Minibinder variants against a DUF458 domain-containing protein

The binder covers a largely helical surface of a DUF458 domain-containing protein from Candidatus Doudnabacteria. Phenylalanine, leucine and methionine side chains form a hydrophobic patch there, bordered by arginine, glutamate and glutamine residues. The starting design is an 81-residue minibinder that meets this surface mainly with its strands.

Target sequence: MQKLQFETLTQEKDLFFNDFKSPTYGSLSFDNAVSKLLSYMESEPSLGYELIIGTDSLASNHGNAEFVSAIVVHRRNRGGIYFWSKRIEANIYNLRQRIFQEALLSLRLAEQLINELKKRDLDEFSLTIHVDIGPNGESRQMLHEIVGMIRGNGFAVKTKPDSYGASSVADRHT

Starting binder sequence: MAVVIDADGNRFPIPRAMAIVELDDGRYHTFLEAENEPDLTRDLSDVTLVTPSGTYRGELLLVAPYSRNRKSFFFRGRRIA

Structure prediction before any mutation:
């Protein structure tokens, strides 16, 4: 099996990510966010584009954590646009949980985006997941595992310091 | 569908799992999502993960208890079959 699967035995029709915001377009659904990102790329189709996904988090009081996942559409050497979605998760008690959950959310969003683009007969995109490395060494082994998981699921990955695009967006809006 | 078997032989069906990924050090890992398994609530050592692509032994690490009935885990281990 070569593709990502997050299906339940009792399948729900709602998207896991469906409440997005963008400084450029305001509040929008996932479907509308995809339409806007495609229109953005179509407006100058000869430029090089990267689709970048990342998630960052901030621990809140009482064992909650806030996760912000972002889709960034980057025009090479010309800036870009972005969309983010926020989730609050209870019972996140430690750094390991937060770091693995960031990776899982990025993988889920990447799968959701790729599946939608395939439904629209669009499958030639440069999609990269950006991973934020923590400021200390205790996250180093987890980073190795996360990078392997991302690559093993068919996505490109970049870590600090090569790109912070999506993680910087997530941090701005936490 | 994947199944997690704990050290006592209890079986936990896993309705959703990502593809198993091999690291360069020979370890295998994936994310798993359990449903309706109220006794699967913490990290477990010495588990067996059975998937269509192989059988693995290792540990199961709790990631996110989304709700009482949905939890996600990270598996890491070695292939045994």
């Amino acid at each position: 099996m070569q593709k990502l699967q997050f299906e339940t035995l009792t399948q729900e029709k709602d998207l896991f990510f469906n409440d997005f915001k963008s400084p450029t377009y305001g509040s929008l659904s996932f479907d509308n966010a995809v339409s806007k990102l495609l229109s953005y790329m179509e407006s100058e189709p000869s430029l090089g584009y990267e689709l970048i996904i990342g998630t960052d988090s901030l621990a809140s009081n009482h064992g909650n954590a806030e996760f912000v996942s972002a889709i960034v559409v980057h025009r090479r050497n010309r800036g870009g646009i972005y969309f983010w979605s926020k989730r609050i998760e209870a019972n996140i008690y430690n750094l390991r949980q937060r770091i693995f959950q960031e990776a899982l959310l990025s993988l889920r969003l990447a799968e959701q985006l790729i599946n939608e683009l395939k439904k629209r007969d669009l499958d030639e995109f440069s999609l990269t997941i950006h991973v934020d490395i923590g400021p200390n060494g205790e996250s180093r082994q987890m980073l190795h595992e996360i990078v392997g998981m991302i690559r093993g699921n068919g996505f490109a990955v970049k870590t600090k310091p090569d790109s912070y695009g999506a993680s910087s967006v997530a941090d701005r809006h936490t | 569908m994947a199944v997690v078997i704990d050290a006592d032989g209890n079986r936990f069906p896993i309705p959703r799992a990502m593809a198993i990924v091999e690291l360069d050090d020979g370890r295998y890992h994936t994310f798993l999502e359990a449903e309706n398994e109220p006794d699967l609530t913490r990290d477990l050592s010495d588990v067996t993960l059975v998937t269509p692509s192989g059988t693995y032994r290792g540990e199961l690490l709790l990631v996110a208890p989304y709700s009482r009935n949905r939890k996600s885990f990270f598996f890491r281990g070695r292939r045994i079959a």

All structures and binding effects here are computed with a model, and none is measured. Each variant is made from the parent, meaning the best design so far, and every mutation is in the binder.

1. M18L changes a strand methionine that rests against target Leu4, Phe6, Leu107 and Met149. The variant comes out behind the parent in the prediction, and the model cannot place it reliably. Leucine is also hydrophobic, but it is shorter and branched, so it may be unable to reach both the target's N-terminal segment and its helices.

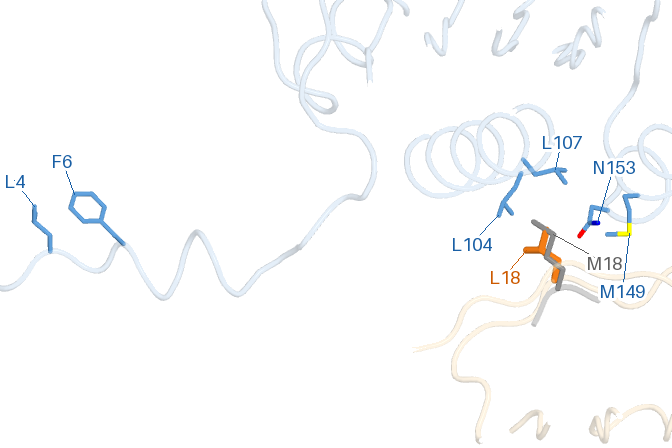
M18L, with the old side chain in gray, the new one in orange, and target residues including Leu4, Phe6, Leu107 and Met149 in blue. Only one of the repeated predictions is pictured each time, with dashes for its possible hydrogen bonds; the discussion ignores those that don't recur across predictions.

2. V3I+I20A alters a valine in the first strand and an isoleucine in a loop, neither in steady contact with the target. The modelled interaction gets weaker. The new residues make no lasting contact either, but the binder shifts: its Arg16 leaves target Phe6 and Glu7, and its Met18 leaves target Leu4. The effect appears indirect and cannot be assigned to either mutation.

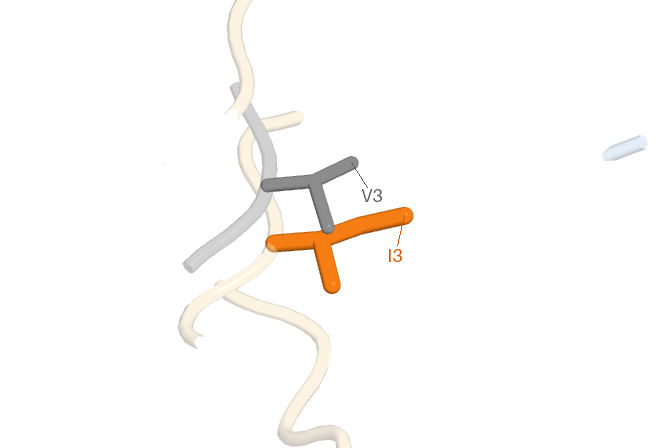
V3I, with no target residue near enough to be drawn.

3. T30A shortens a strand threonine that only grazes target Met149. This variant falls far behind in the prediction and has no dependable binding pose. So slight a contact does not explain the loss, though the threonine may help shape this particular parent.

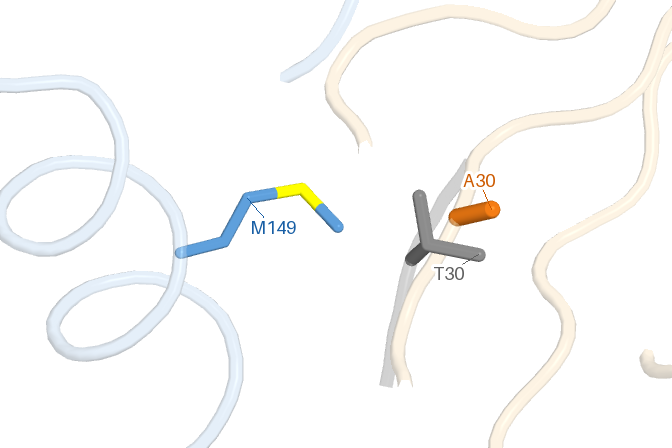
T30A beside target Met149.

4. L62Y+S72H changes two strand residues. Binder Leu62 has a backbone hydrogen bond to target Arg96, and binder Ser72 brushes target Gln101 and Leu104. The prediction is about level with the parent, which stays. Tyr62 keeps the bond and adds packing on target Gln97, while His72 meets target Leu104 and hydrogen bonds to target Arg108. Elsewhere, binder Met18 trades target Leu4 for Leu104, binder Pro65 reaches target Ala90, and binder Arg16 approaches the like charge of target Arg108. Gains and costs may cancel.

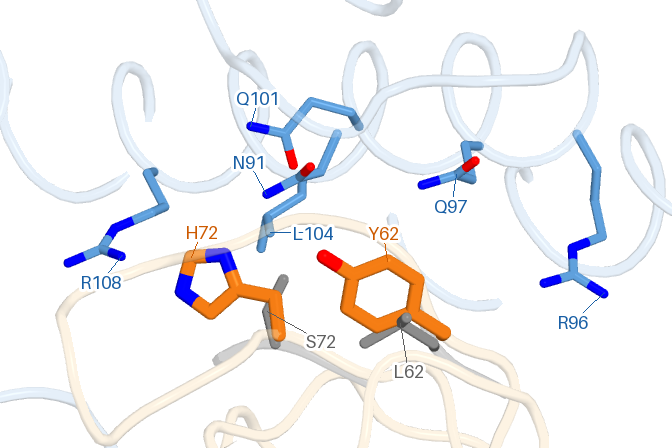
L62Y+S72H among target Arg96, Gln97, Gln101, Leu104 and Arg108.

5. D24L+T30D replaces a loop aspartate that hydrogen bonds to target His144, along with the threonine at the edge of target Met149. The modelled interaction becomes much weaker, and no clear pose emerges. A leucine side chain cannot make that bond, and aspartate brings a charge near a hydrophobic residue, so either mutation could be responsible.

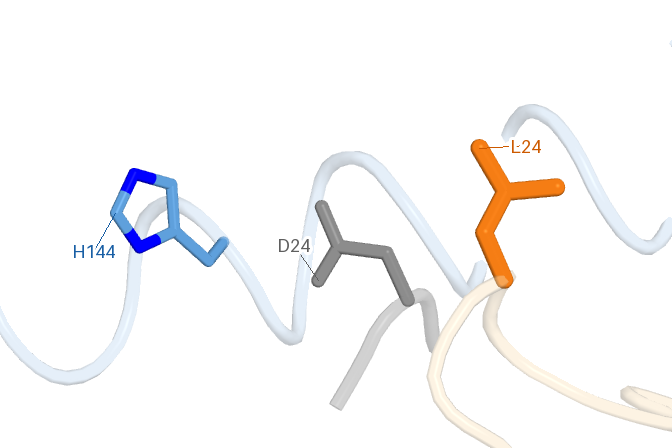
D24L beside target His144.

6. L61W+F74L changes strand residues that lie against target Arg96 (binder Leu61) and against target Phe100 and Glu145 (binder Phe74). The variant ends up behind in the prediction, with its placement uncertain. Tryptophan may crowd the arginine, or leucine may cover target Phe100 less well than an aromatic ring does.

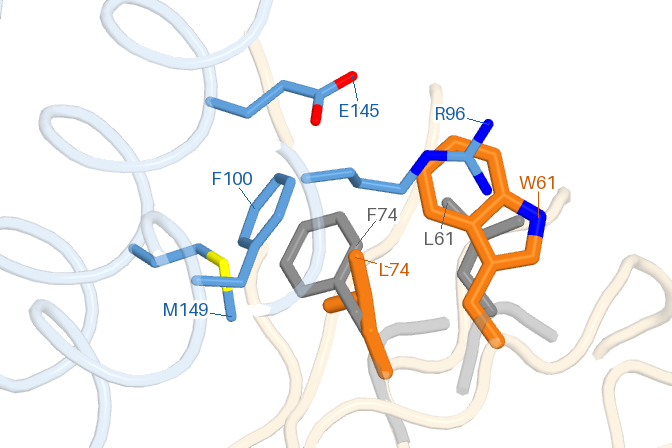
L61W+F74L with target Arg96, Phe100, Glu145 and Met149.

7. P15E+F74N replaces a strand proline that has no stable target contact, and again the phenylalanine on target Phe100 and Glu145. The prediction puts it far behind the parent and offers no trustworthy pose. A small polar amide is plausibly a poor partner for target Phe100, although the added glutamate may also contribute.

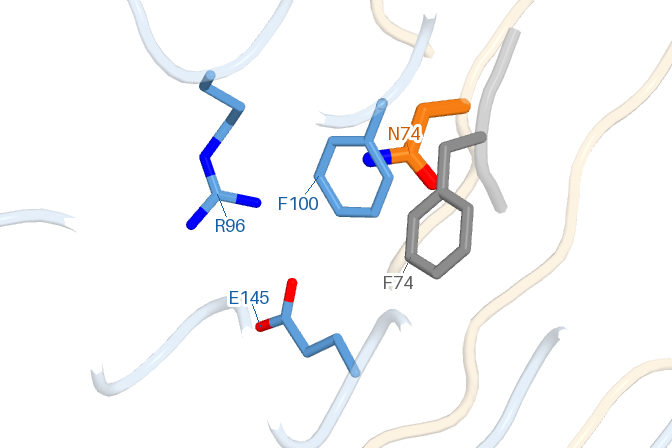
F74N with target Arg96, Phe100 and Glu145.

8. R16M+L23A alters two strand positions, where binder Arg16 leans on target Phe6 and Glu7 and binder Leu23 on target Glu145. A much weaker modelled interaction results, without a settled pose. Losing a positive charge near target Glu7 and losing the leucine's bulk are both possible causes.

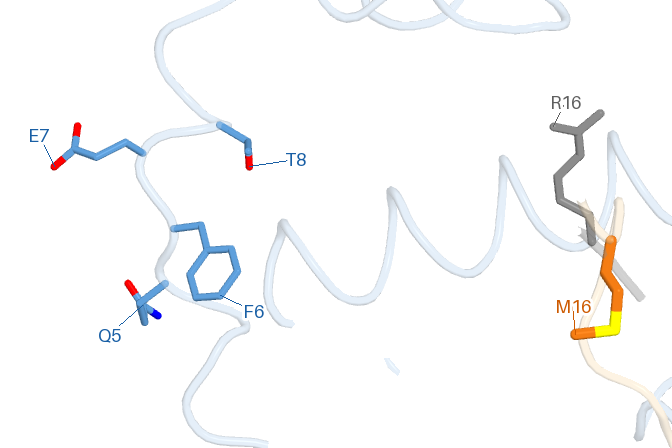
R16M near target Gln5, Phe6, Glu7 and Thr8.

9. R16H+V63H changes the same arginine on target Phe6 and Glu7, together with a strand valine that sits against target Phe100 and Gln101 and has a backbone hydrogen bond to target Gln97. The variant trails far behind in the prediction, and its contacts cannot be read with confidence. Histidine may be too large and polar for the valine's place, but its effect is not separable from the loss of the arginine.

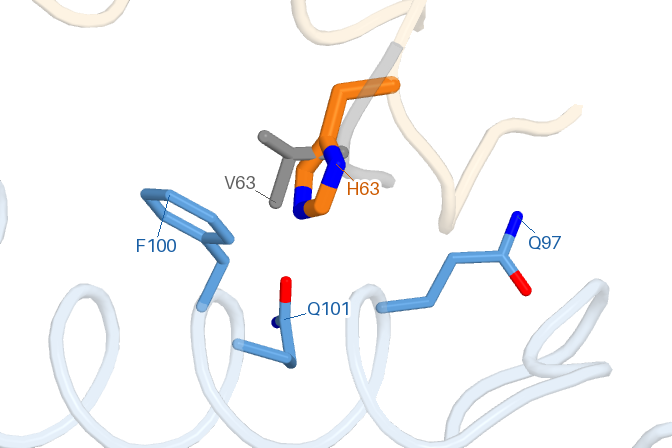
V63H with target Gln97, Phe100 and Gln101.

10. P15K+V63H pairs a mutation of the noncontacting proline with the same replacement of the valine at target Gln97, Phe100 and Gln101. Again the modelled interaction gets much weaker and the pose is unresolved. V63H is common to both large losses, which suggests that the site prefers a compact hydrophobic residue, though it is not tested alone.

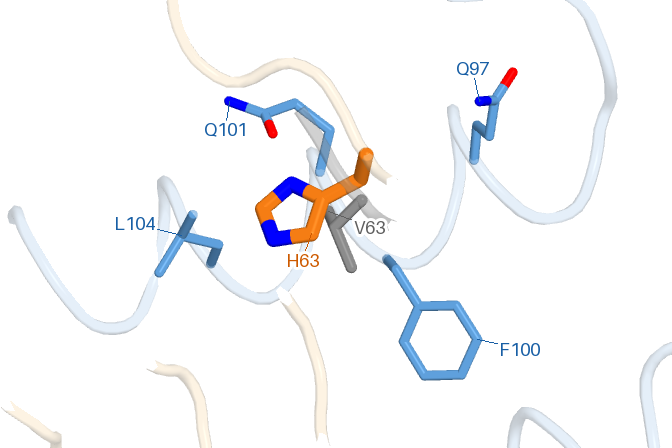
V63H with target Gln97, Phe100, Gln101 and Leu104.

11. D24N turns the loop aspartate bonded to target His144 into its neutral amide. It comes out far behind in the prediction, with no reliable placement. Asparagine has nearly the same size and can still form hydrogen bonds, so the carboxylate itself probably matters, either to the target or to the binder's own loop.

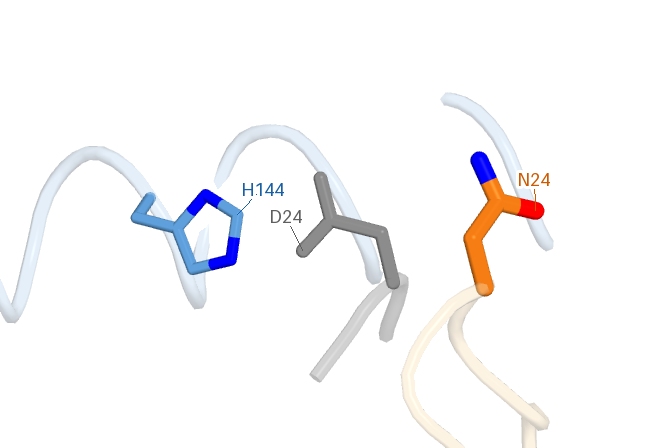
D24N beside target His144.

12. P15A+M18L changes the proline without a steady partner and the methionine spanning target Leu4, Phe6, Leu107 and Met149. The modelled interaction is weaker than the parent's. Binder Leu18 keeps target Leu4 and Phe6 but no longer reaches Leu107 or Met149. Binder Ala15 makes no steady contact, and binder Arg16 loses target Glu7. This agrees with M18L alone and supports the idea that leucine lacks the reach.

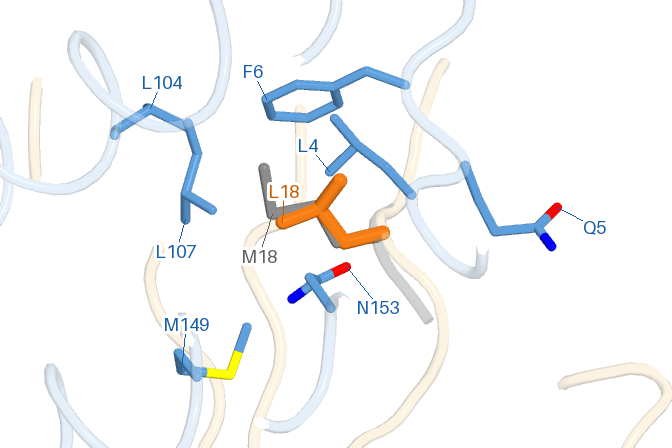
M18L among target Leu4, Phe6, Leu104, Leu107 and Met149.

13. E35Q neutralizes a strand glutamate that just skims target Leu9. The modelled interaction is essentially unchanged, and the parent is kept. Binder Gln35 has no steady partner, binder Arg16 loses target Glu7, and binder Met18 loses target Leu4 and Phe6. Neither this negative charge nor those peripheral contacts seem essential.

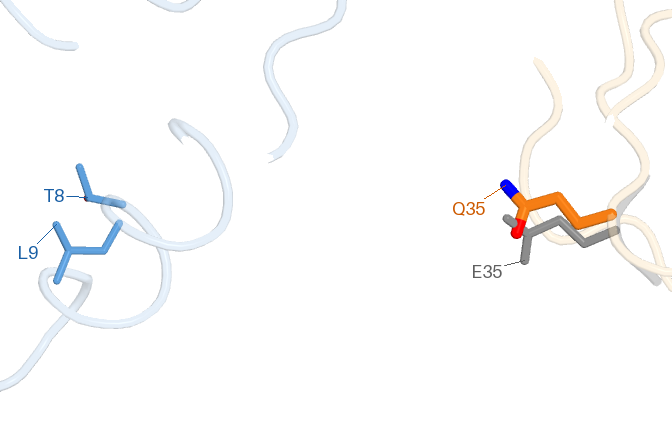
E35Q near target Thr8 and Leu9.

14. E35R+L61D reverses the charge beside target Leu9 and replaces the leucine lying on target Arg96. The variant lands far behind in the prediction, and the model finds no convincing pose. Aspartate might seem a natural partner for the arginine, but binder Asp43 already forms a salt bridge with it, and the leucine's nonpolar packing may be more useful. A cost from E35R is also possible.

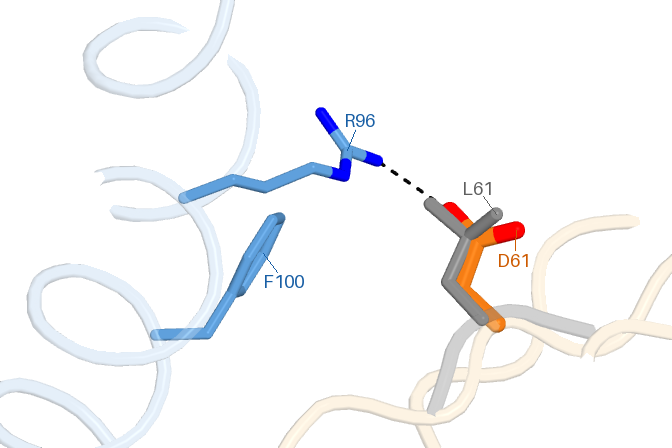
L61D with target Arg96 and Phe100.

15. L62F+R76E changes the leucine whose backbone bonds to target Arg96 and a strand arginine that forms a salt bridge with target Glu145. The modelled interaction gets far weaker, leaving the pose in doubt. Charge reversal is the likelier cause, since it would set two carboxylates together, whereas an aromatic residue at binder position 62 is tolerated in variant 4.

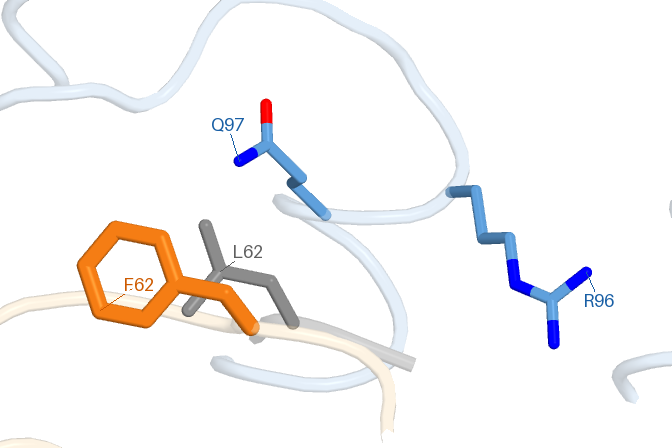
L62F with target Arg96 and Gln97.

16. P15A+P65Q replaces two strand prolines: binder Pro15, with no steady target contact, and binder Pro65, which rests on target Asn91. The variant comes out ahead in the prediction and becomes the parent. Ala15 still has no steady partner, and Gln65 only lightly touches target Glu89, Ala90 and Asn91. These contacts do not explain the gain. Removing a proline may relax a strand, but neither mutation is isolated.

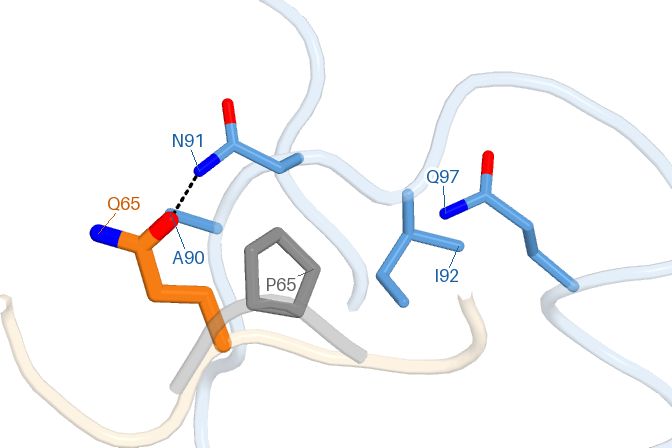
P65Q with target Ala90, Asn91, Ile92 and Gln97.

17. Y28V replaces a strand tyrosine that has no persistent contact with the target. The modelled interaction gets stronger, and the mutation is carried forward with P15A+P65Q. Val28 makes no steady contact itself. However, binder Ala19 gains a backbone hydrogen bond to target Asn153, binder Val21 meets target Gly148, and binder Phe74 reaches target Met149, while binder Leu23 leaves target Glu145. The smaller, strand-favoring valine may let nearby residues settle against the helix.

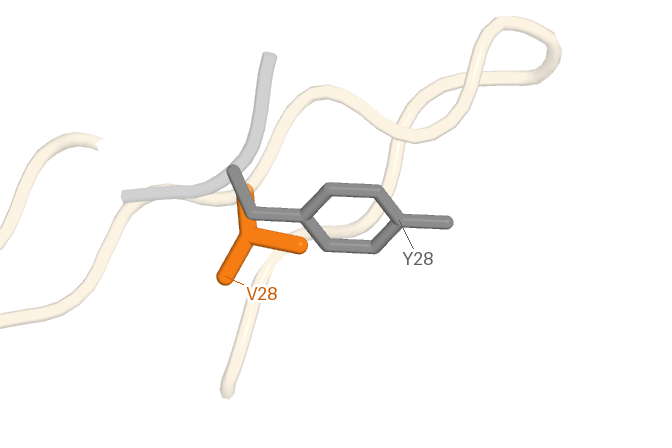
Y28V, with no target residue near enough to be drawn.

18. I20A+T30A trims the loop isoleucine, which has no steady target contact, and the threonine grazing target Met149. The prediction places this variant ahead, and both mutations are kept. The pose shifts, and binder Ala20 forms a backbone-to-backbone hydrogen bond with target Leu4 and lies against target Phe6. Binder Ala17 also gains target Phe6, binder Ala19 gains target Leu107 and Met149, and binder Val21 loses target Gly148. Binder Ala30 still only grazes target Met149. Both mutations appear in earlier losses (variants 2 and 3), so the benefit probably depends on their pairing or on the mutations now in the parent.

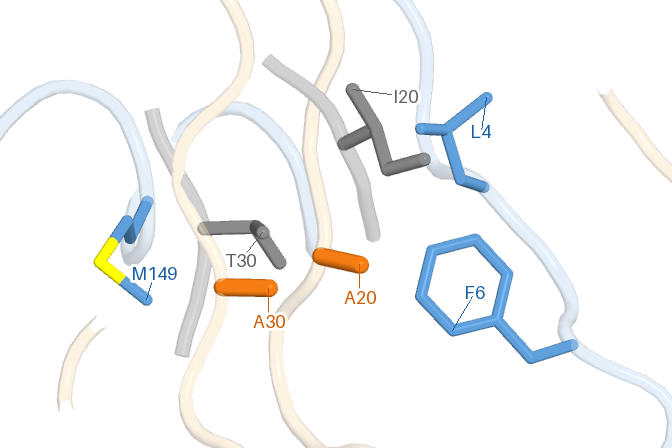
I20A+T30A with target Leu4, Phe6 and Met149.

The best design overall is variant 18, which carries P15A+I20A+Y28V+T30A+P65Q. It comes out far ahead of the starting design in the prediction, and its interface is modelled with confidence.

Final binder sequence: MAVVIDADGNRFPIARAMAAVELDDGRVHAFLEAENEPDLTRDLSDVTLVTPSGTYRGELLLVAQYSRNRKSFFFRGRRIA

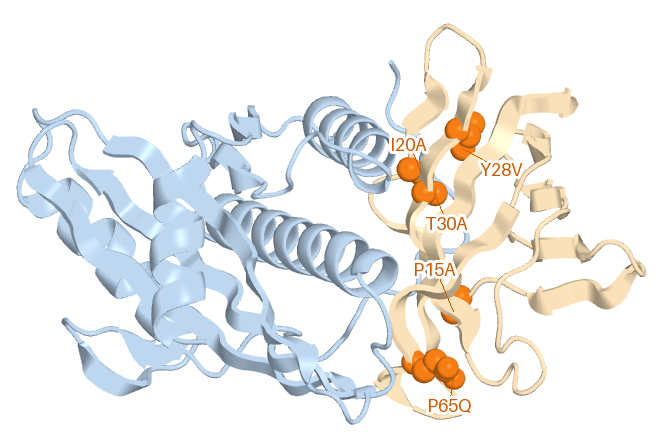
The final complex, with the target in pale blue, the binder in pale orange and the side chains that differ from the start as orange spheres.

The predictions favor a binder that covers target Phe100, Leu104, Leu107 and Met149 with nonpolar side chains. In the final design these are the aromatic Phe31 and Phe74, the compact Val21 and Val63, the flexible Met18 and the small Ala19. Complementary charges surround them: binder Glu33 pairs with target Arg108, binder Asp43 with target Arg96, and binder Arg76 with target Glu145. Binder Leu61 gives target Arg96 a nonpolar neighbor, and the backbone of binder Leu62 and Val63 bonds to target Arg96 and Gln97.

The favored design also holds the target's N-terminal segment. Binder Ala20 and Glu22 pair backbone to backbone with target Leu4 and Gln2, while binder Ala17, Ala20, Leu32, Leu49 and Thr51 gather around target Phe6. Binder Asp24, initially bonded to target His144, now bonds to the backbone of target Met1. Smaller residues at binder positions 20, 28 and 30, with the prolines at 15 and 65 replaced, are favored as a combination and should not be assumed to help singly.

The predictions argue against leucine at binder position 18 and against losing the carboxylate at 24. With less certainty, because the mutations come in pairs, they also disfavor histidine at 63, a smaller nonaromatic residue at 74, tryptophan or aspartate at 61, and a negative charge at 76 facing target Glu145.